User: What surface of the target does this nanobody cover?

Advisor: It covers a largely hydrophobic patch of a flatworm SCP domain-containing protein, where strands, a helix and neighbouring loops meet. All structures and binding outcomes here are computational estimates, and none has been measured.

User: Here are the sequences, each numbered sequentially rather than by an antibody scheme.

Target: MPDLIWDINLAAKAQAWANRCPNGHDPDEARLTPPYKWVGQNWAVDADVAKAVRGWFDEYKNYDYQSNYCRAGMCGHYTQMVWATTTHLGCGVAACKYRGFDVANLVCNYGPGGNYEGKRPY

Starting nanobody: QVQLQESGGGLVQAGGSLRLSCAGSGRLSDSLGVAWFRQAPGKEREFVSSIFWDNGVKVYRDSVKGRFTIARDNAANAVYLQMNSLKPEDTAVYYCAAYGRRSLQPYWGQGTQVTVSS

Co-folded model of the target and the binder:
């Protein structure tokens, strides 16, 4: 799997969303970034960014490639991370308060986005 | 891939100060950010502080907030951790890590020992 290329325009939109200290994704249309027709997103909060990203990747444990099925919980962070036609990403990070604790609010936008219904990531 | 080298560790009495440095062989600004972790014997490695390169945003573990300060120096290609009011519980090997923008995986340094005596 080739490494993704950093895209400053994806990052700028990711940063704008992260700055709001959100508790979830922005609307799909709000993160559209030319030239991409679709932009995927992963979002998390943690003091430790590496732990957050590991949590996204660890969803592979619930993903069954043969059936293209998520056995439990959620697999979409993992499948977006490994989506074969995605070529670029950009991330933003903000310092936020969550339940009284200082955390990093991490938003990563992916272009072209993945996770098309019915399609496998690779 | 950035290679990281920590320095500035040592033995210090409680209440004292140390400044740790993290230097990269490649540009640290190519990373999303740099973080410090620490590991005491028999314990899991724990997050201490991070700084993100593009916007200077800083995050601290609650137990060090107000005592430790993280800073970046773009010209020196380095990140620093100023540790004040050190306590014996701060004794650990301190590691710096850079987060790759593409992989989001950390690249680890070798670690530097900090020992705080009572």
């Amino acid at each position: 799997m080739p490494d993704l290329i950093w895209d400053i325009n994806l990052a700028a939109k990711a940063q704008a969303w992260a700055n709001r200290c959100p508790n979830g994704h922005d609307p799909d249309e709000a993160r559209l970034t030319p030239p991409y027709k679709w932009v995927g997103q992963n979002w998390a909060v943690d003091a430790d960014v590496a732990k957050a990203v590991r949590g996204w990747f660890d969803e592979y444990k619930n993903y069954d490639y043969q059936s293209n099925y998520c056995r439990a919980g959620m697999c979409g962070h993992y499948t977006q991370m490994v989506w074969a036609t995605t070529t670029h990403l950009g991330c933003g990070v903000a310092a936020c308060k969550y339940r009284g604790f200082d955390v990093a609010n991490l938003v990563c936008n992916y272009g072209p986005g993945g996770n098309y219904e019915g399609k496998r990531p690779y | 891939q950035v290679q990281l080298q920590e320095s500035g560790g040592g033995l210090v009495q409680a209440g004292g100060s140390l400044r740790l440095s993290c230097a990269g062989s490649g540009r640290l600004s190519d990373s999303l950010g740099v973080a410090w972790f620490r590991q005491a014997p028999g314990k899991e490695r724990e997050f201490v502080s991070s700084i993100f390169w593009d916007n200077g945003v800083k995050v601290y573990r609650d137990s060090v907030k107000g005592r430790f300060t993280i800073a970046r120096d773009n010209a020196a290609n380095a990140v620093y951790l100023q540790m004040n009011s050190l306590k014996p519980e701060d004794t650990a090997v301190y590691y710096c890590a850079a987060y790759g923008r593409r992989s989001l995986q950390p690249y680890w340094g070798q670690g530097t020992q900090v020992t705080v005596s009572s």

Each round alters the nanobody baseline, the best design so far. What does Val59Met/Gly100Asp do?

Advisor: Val59 in CDR2 rests against target Ala47, Val103 and Ala104, while Gly100 in CDR3 has no stable partner. The pair is predicted to be beneficial and becomes the baseline. Met59 trades Ala47 for Ala95, and Asp100 makes no lasting contact. Elsewhere, binder Leu104 gains target Leu89, and binder Asn55 loses its hydrogen bond to target Gln15. Two like-charge pairings also disappear, which may help, but neither substitution can be credited alone.

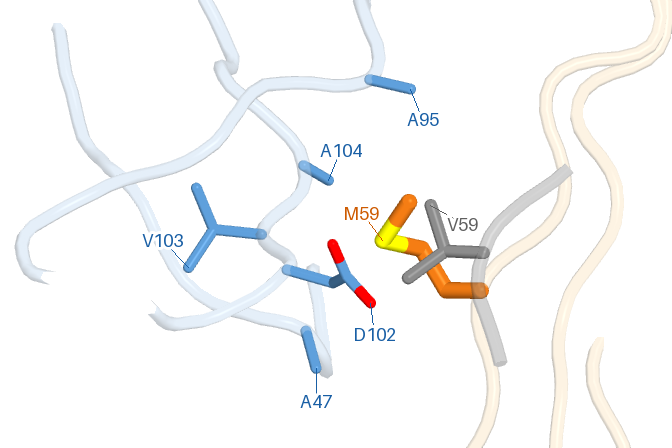
Val59Met near target Ala47, Ala95, Val103 and Ala104, with the old side chain gray, the new one orange and target residues blue. The close-ups each come from a single predicted structure, whose polar contacts are dashed; the discussion ignores those that don't recur across predictions.

User: What about Arg101Lys?

Advisor: Arg101 in CDR3 lies against target Trp6. The swap is predicted to be neutral, so the baseline stays. Lysine keeps that contact, probably because it is also long and positively charged.

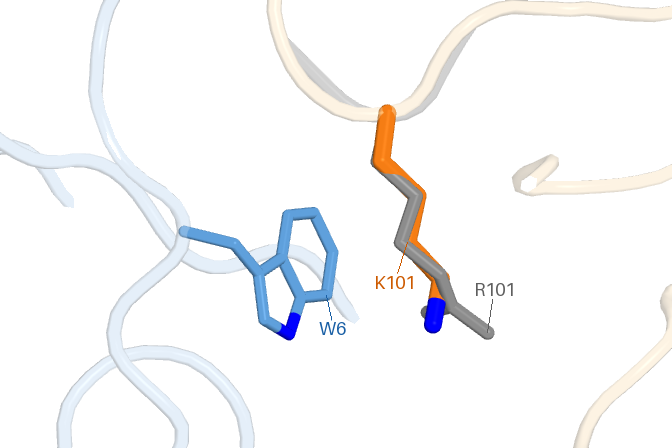
Arg101Lys beside target Trp6.

User: And Phe52Val/Tyr99Arg/Arg102Tyr?

Advisor: Phe52 in CDR2 covers target Val49 and Val93. In CDR3, Tyr99 meets target Ala50, and Arg102 meets target Asp3 and Leu4. This variant underperforms badly in silico, with no reliable placement on the target. Shrinking Phe52 and bringing charge to a nonpolar spot could both contribute.

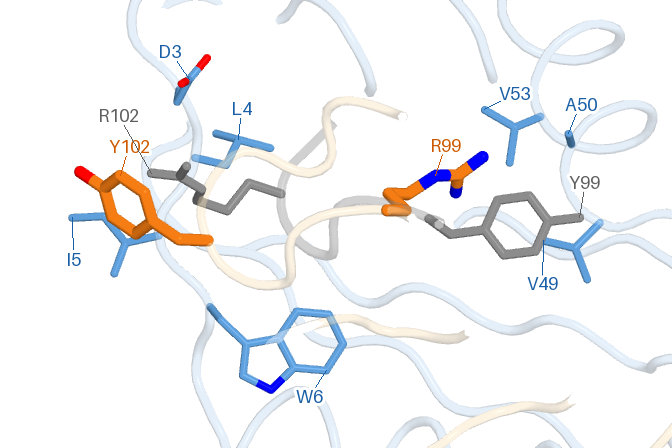
Tyr99Arg and Arg102Tyr overlaid on the baseline pose, near target Asp3, Leu4 and Ala50.

User: How does Leu104Phe fare?

Advisor: Leu104 in CDR3 sits among target Val53, Leu89 and Cys91. Phenylalanine is predicted to be strongly deleterious. It keeps Val53 and Cys91 and exchanges Leu89 for Cys108. That hardly explains the drop, though the ring may fit poorly with the surrounding loop as it stands.

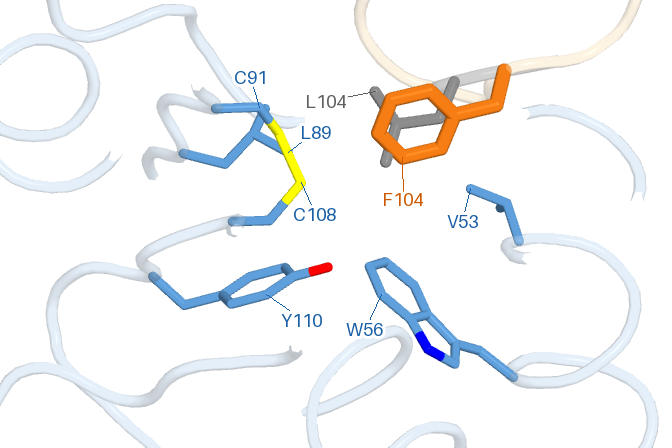
Leu104Phe among target Val53, Leu89, Cys91 and Cys108.

User: What happens with Asn55Arg/Leu104Asn?

Advisor: Asn55 in CDR2 hydrogen-bonds to the backbone of target Val93, and Leu104 occupies its hydrophobic pocket. The variant falls far below the baseline in silico, and its binding mode is uncertain. Arginine may forfeit the hydrogen bond, while a polar amide is costly to bury.

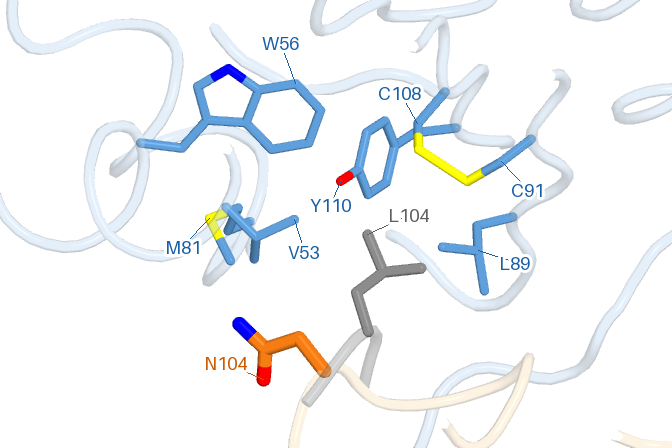
Leu104Asn overlaid on the baseline pose, near target Val53, Leu89 and Cys91.

User: Take Leu32Ile/Arg101Leu/Gln105Phe.

Advisor: Leu32 in CDR1 contacts target Val93, Arg101 contacts target Trp6, and Gln105 in CDR3 grazes target Val53. Together the substitutions are predicted to be highly deleterious. No dependable pose emerges, and the cause cannot be narrowed to one position.

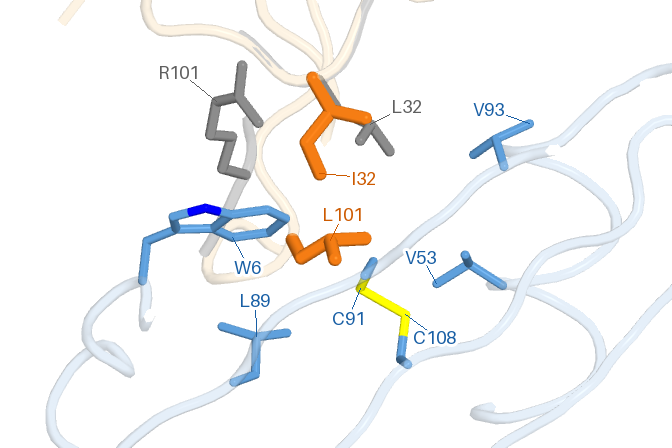
Arg101Leu and Leu32Ile overlaid on the baseline pose, near target Trp6 and Val93.

User: What does Arg102Val do?

Advisor: Arg102 lies along target Asp3 and Leu4. Valine underperforms by a wide margin in silico, leaving the docking unresolved. In this version of the loop, arginine's reach or charge may be needed near the acidic Asp3.

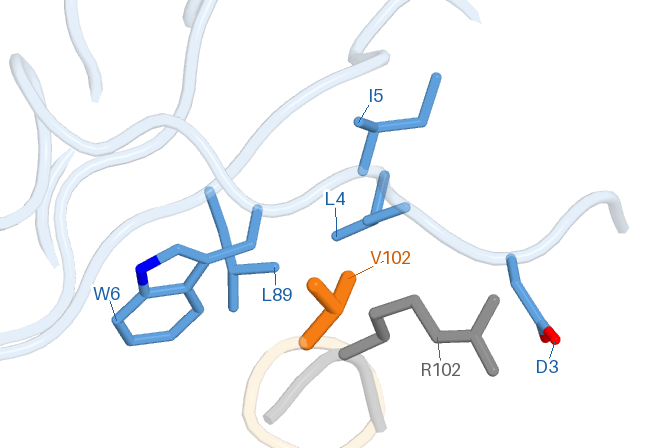
Arg102Val overlaid on the baseline pose, near target Asp3 and Leu4.

User: And Ser31Tyr/Met59Val?

Advisor: Ser31 in CDR1 has no regular partner, and Met59 touches target Ala95, Val103 and Ala104. The predicted effect is neutral, and neither is kept. Tyr31 finds no steady contact, while Val59 returns from Ala95 to Ala47 and binder Asn55 regains target Gln15. Position 59 seems to accept either hydrophobic residue.

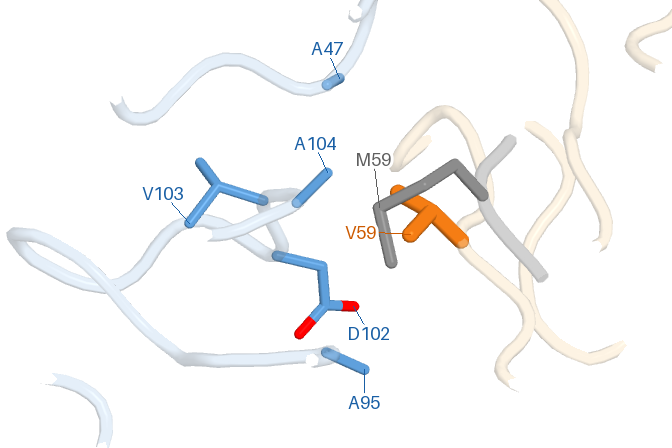
Met59Val near target Ala47, Ala95, Val103 and Ala104.

User: How about Phe52Asp/Arg101Asn?

Advisor: Phe52 shields target Val49 and Val93, and Arg101 leans on target Trp6. In silico, the pair underperforms severely and yields no trustworthy complex. A carboxylate probably suits those valines poorly, and asparagine may be too short to cover the tryptophan.

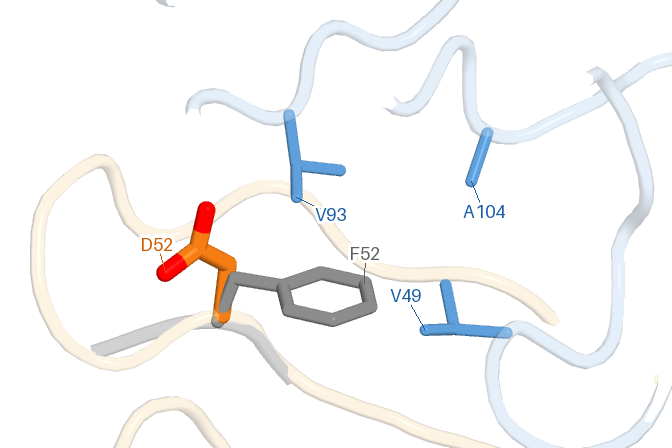
Phe52Asp overlaid on the baseline pose, near target Val49, Val93 and Ala104.

User: What comes of Leu32Gln/Arg101Ser/Arg102Ile?

Advisor: The original residues meet target Val93, Trp6 and the Asp3–Leu4 stretch, respectively. Replacing them is predicted to be very deleterious, with no settled pose. Losing both arginines and making position 32 polar are plausible causes that this round cannot separate.

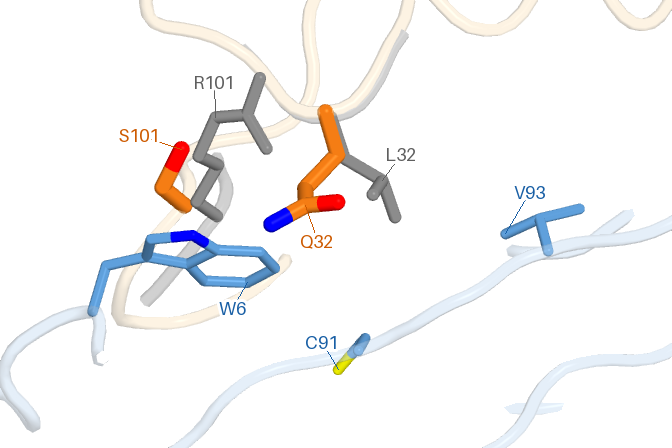
Leu32Gln and Arg101Ser overlaid on the baseline pose, near target Trp6, Cys91 and Val93.

User: And Leu104Ile?

Advisor: Leu104 nestles against target Val53, Leu89 and Cys91. Its isomer greatly underperforms in silico and cannot be placed with confidence. Isoleucine is similarly hydrophobic but branches nearer the backbone, so shape probably matters here.

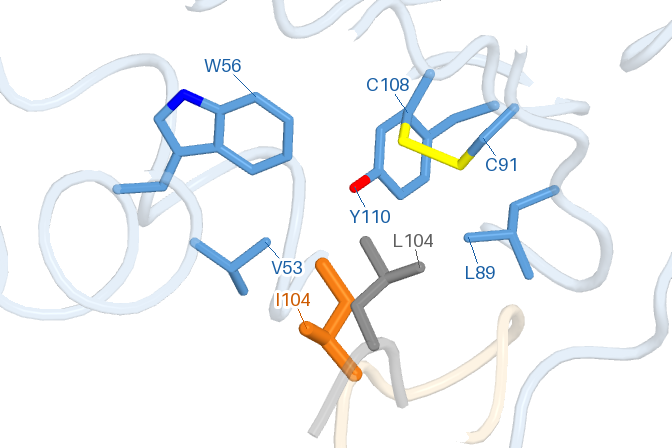
Leu104Ile overlaid on the baseline pose, near target Val53, Leu89 and Cys91.

User: What about Phe52Tyr/Asn55Asp/Arg101Ile?

Advisor: Phe52 touches target Val49 and Val93, Asn55 bonds to the Val93 backbone, and Arg101 touches target Trp6. A strongly deleterious effect is predicted, without a credible pose. The added hydroxyl, aspartate's lack of a side-chain hydrogen-bond donor, or the lost positive charge could each be responsible.

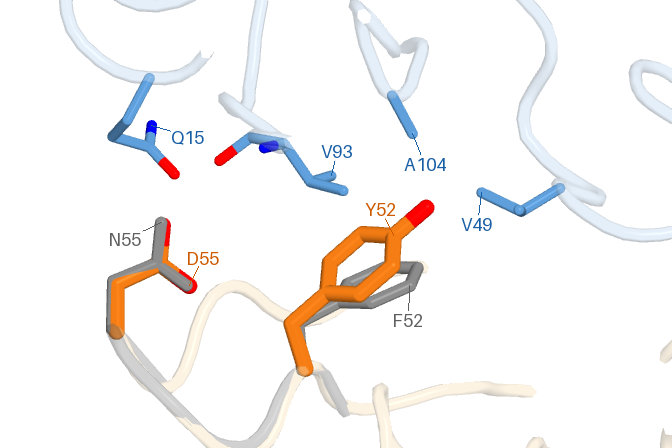
Phe52Tyr and Asn55Asp overlaid on the baseline pose, near target Gln15, Val49 and Val93.

User: How does Arg102Ile do by itself?

Advisor: Arg102 again starts beside target Asp3 and Leu4. Isoleucine is predicted to be sharply deleterious, and the nanobody's position becomes uncertain. As with valine, a branched hydrophobic residue seems unable to replace arginine while the rest of the loop is unchanged.

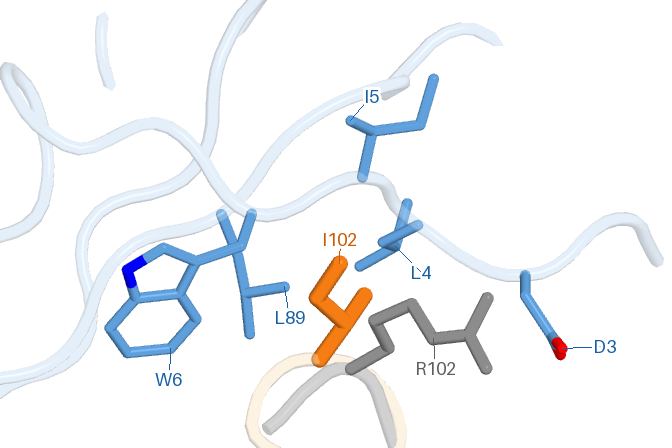
Arg102Ile overlaid on the baseline pose, near target Asp3 and Leu4.

User: What does Tyr99Leu/Arg102Val/Leu104Phe give?

Advisor: Tyr99 touches target Ala50, Arg102 touches target Asp3 and Leu4, and Leu104 touches target Val53, Leu89 and Cys91. The combination outperforms the baseline in silico and replaces it. Leu99 keeps Ala50, Val102 contacts Leu4, Trp6 and Leu89, and Phe104 reaches Val53, Trp56, Met81, Cys91 and Cys108.

Arg102Val and Leu104Phe are each predicted to be strongly deleterious alone, so the substitutions appear to cooperate. Smaller neighbours may let the ring settle deeper, while valine covers the Leu89 it leaves exposed. Tyr99Leu is not examined alone, so its share is unknown.

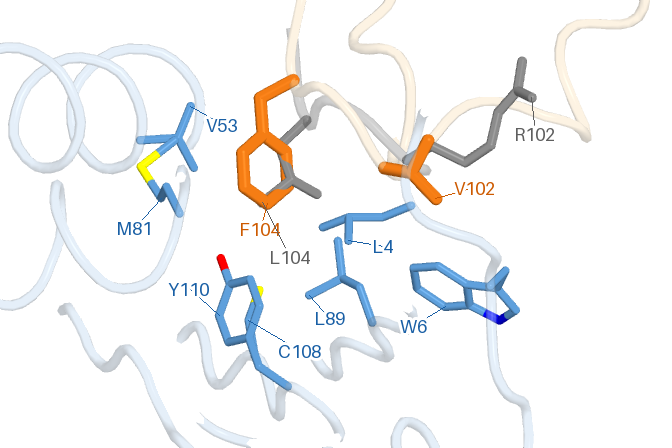
Leu104Phe and Arg102Val among target Leu4, Trp6, Val53, Met81, Leu89 and Cys108.

User: And Phe104Tyr?

Advisor: Phe104 is surrounded by target Val53, Trp56, Met81, Cys91 and Cys108. Adding the hydroxyl is predicted to be highly deleterious, so phenylalanine stays. Tyr104 hydrogen-bonds to target Tyr110 and touches Leu89, but loses Trp56 and both cysteines. The new bond probably cannot repay the lost hydrophobic packing.

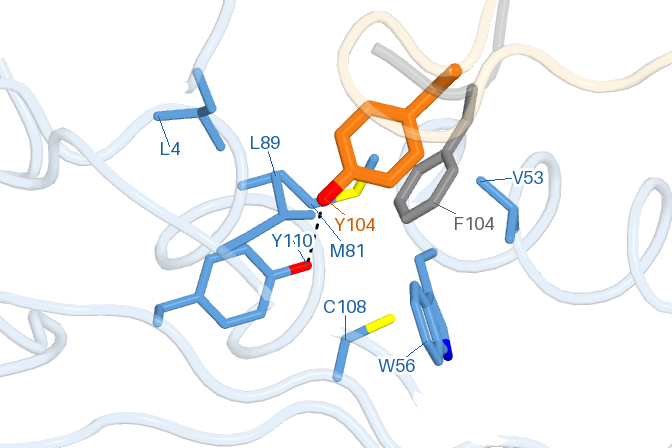
Phe104Tyr among target Val53, Trp56, Met81, Leu89, Cys108 and Tyr110.

User: What about Gly33Ala?

Advisor: Gly33 in CDR1 makes no consistent contact with the target. Alanine is predicted to be beneficial and is carried forward. Its methyl group only brushes target Val49, but binder Leu99 gains Val49 and binder Val57 gains target Val93. Alanine may stiffen the loop and help seat nearby residues.

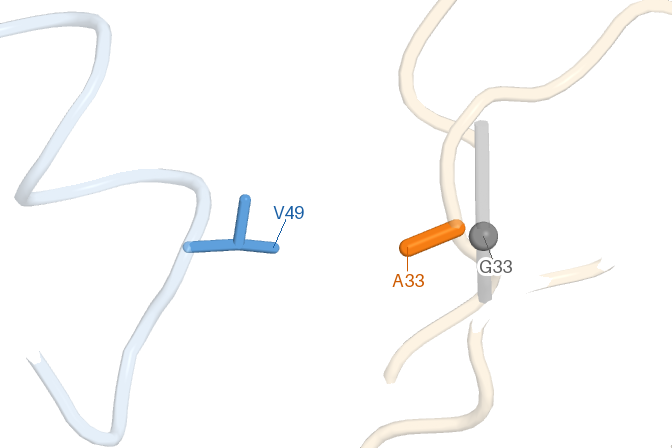
Gly33Ala beside target Val49.

User: Which design is best overall?

Advisor: The one carrying Gly33Ala/Val59Met/Tyr99Leu/Gly100Asp/Arg102Val/Leu104Phe. It far outperforms the starting nanobody in silico, with a confidently modelled interface.

Final nanobody: QVQLQESGGGLVQAGGSLRLSCAGSGRLSDSLAVAWFRQAPGKEREFVSSIFWDNGVKMYRDSVKGRFTIARDNAANAVYLQMNSLKPEDTAVYYCAALDRVSFQPYWGQGTQVTVSS

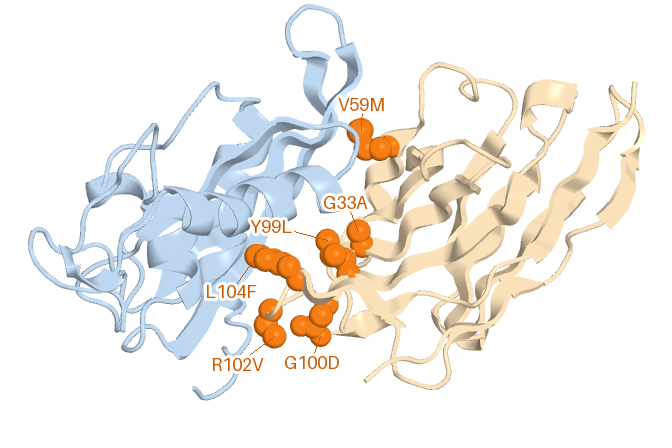
The final complex, with the target pale blue, the binder pale orange and side chains that differ from the start as orange spheres.

User: So what does this target want from a binder?

Advisor: The predictions favor closely fitted hydrophobic packing. In CDR3, that means Phe104 in the pocket around target Val53, Trp56 and Met81, together with Val102 against target Leu4, Trp6 and Leu89, and Leu99 against target Val49 and Val53. Position 101 suits arginine or lysine over target Trp6, and position 33 favors alanine over glycine.

In CDR2, the favored designs keep Phe52 on target Val49 and Val93, Asn55 bonded to target Gln15 and the Val93 backbone, and hydrophobic residues at 57 and 59, though none of these is tested alone. Binder Leu32 meets target Leu106. In the framework, Phe37 and Phe47 rest on target Asp48, and Lys65 forms a salt bridge with target Asp102.

The predictions argue against isoleucine or polar groups at binder position 104, and against introducing Val102 or Phe104 singly. Positions 99, 102 and 104 are best treated as one unit.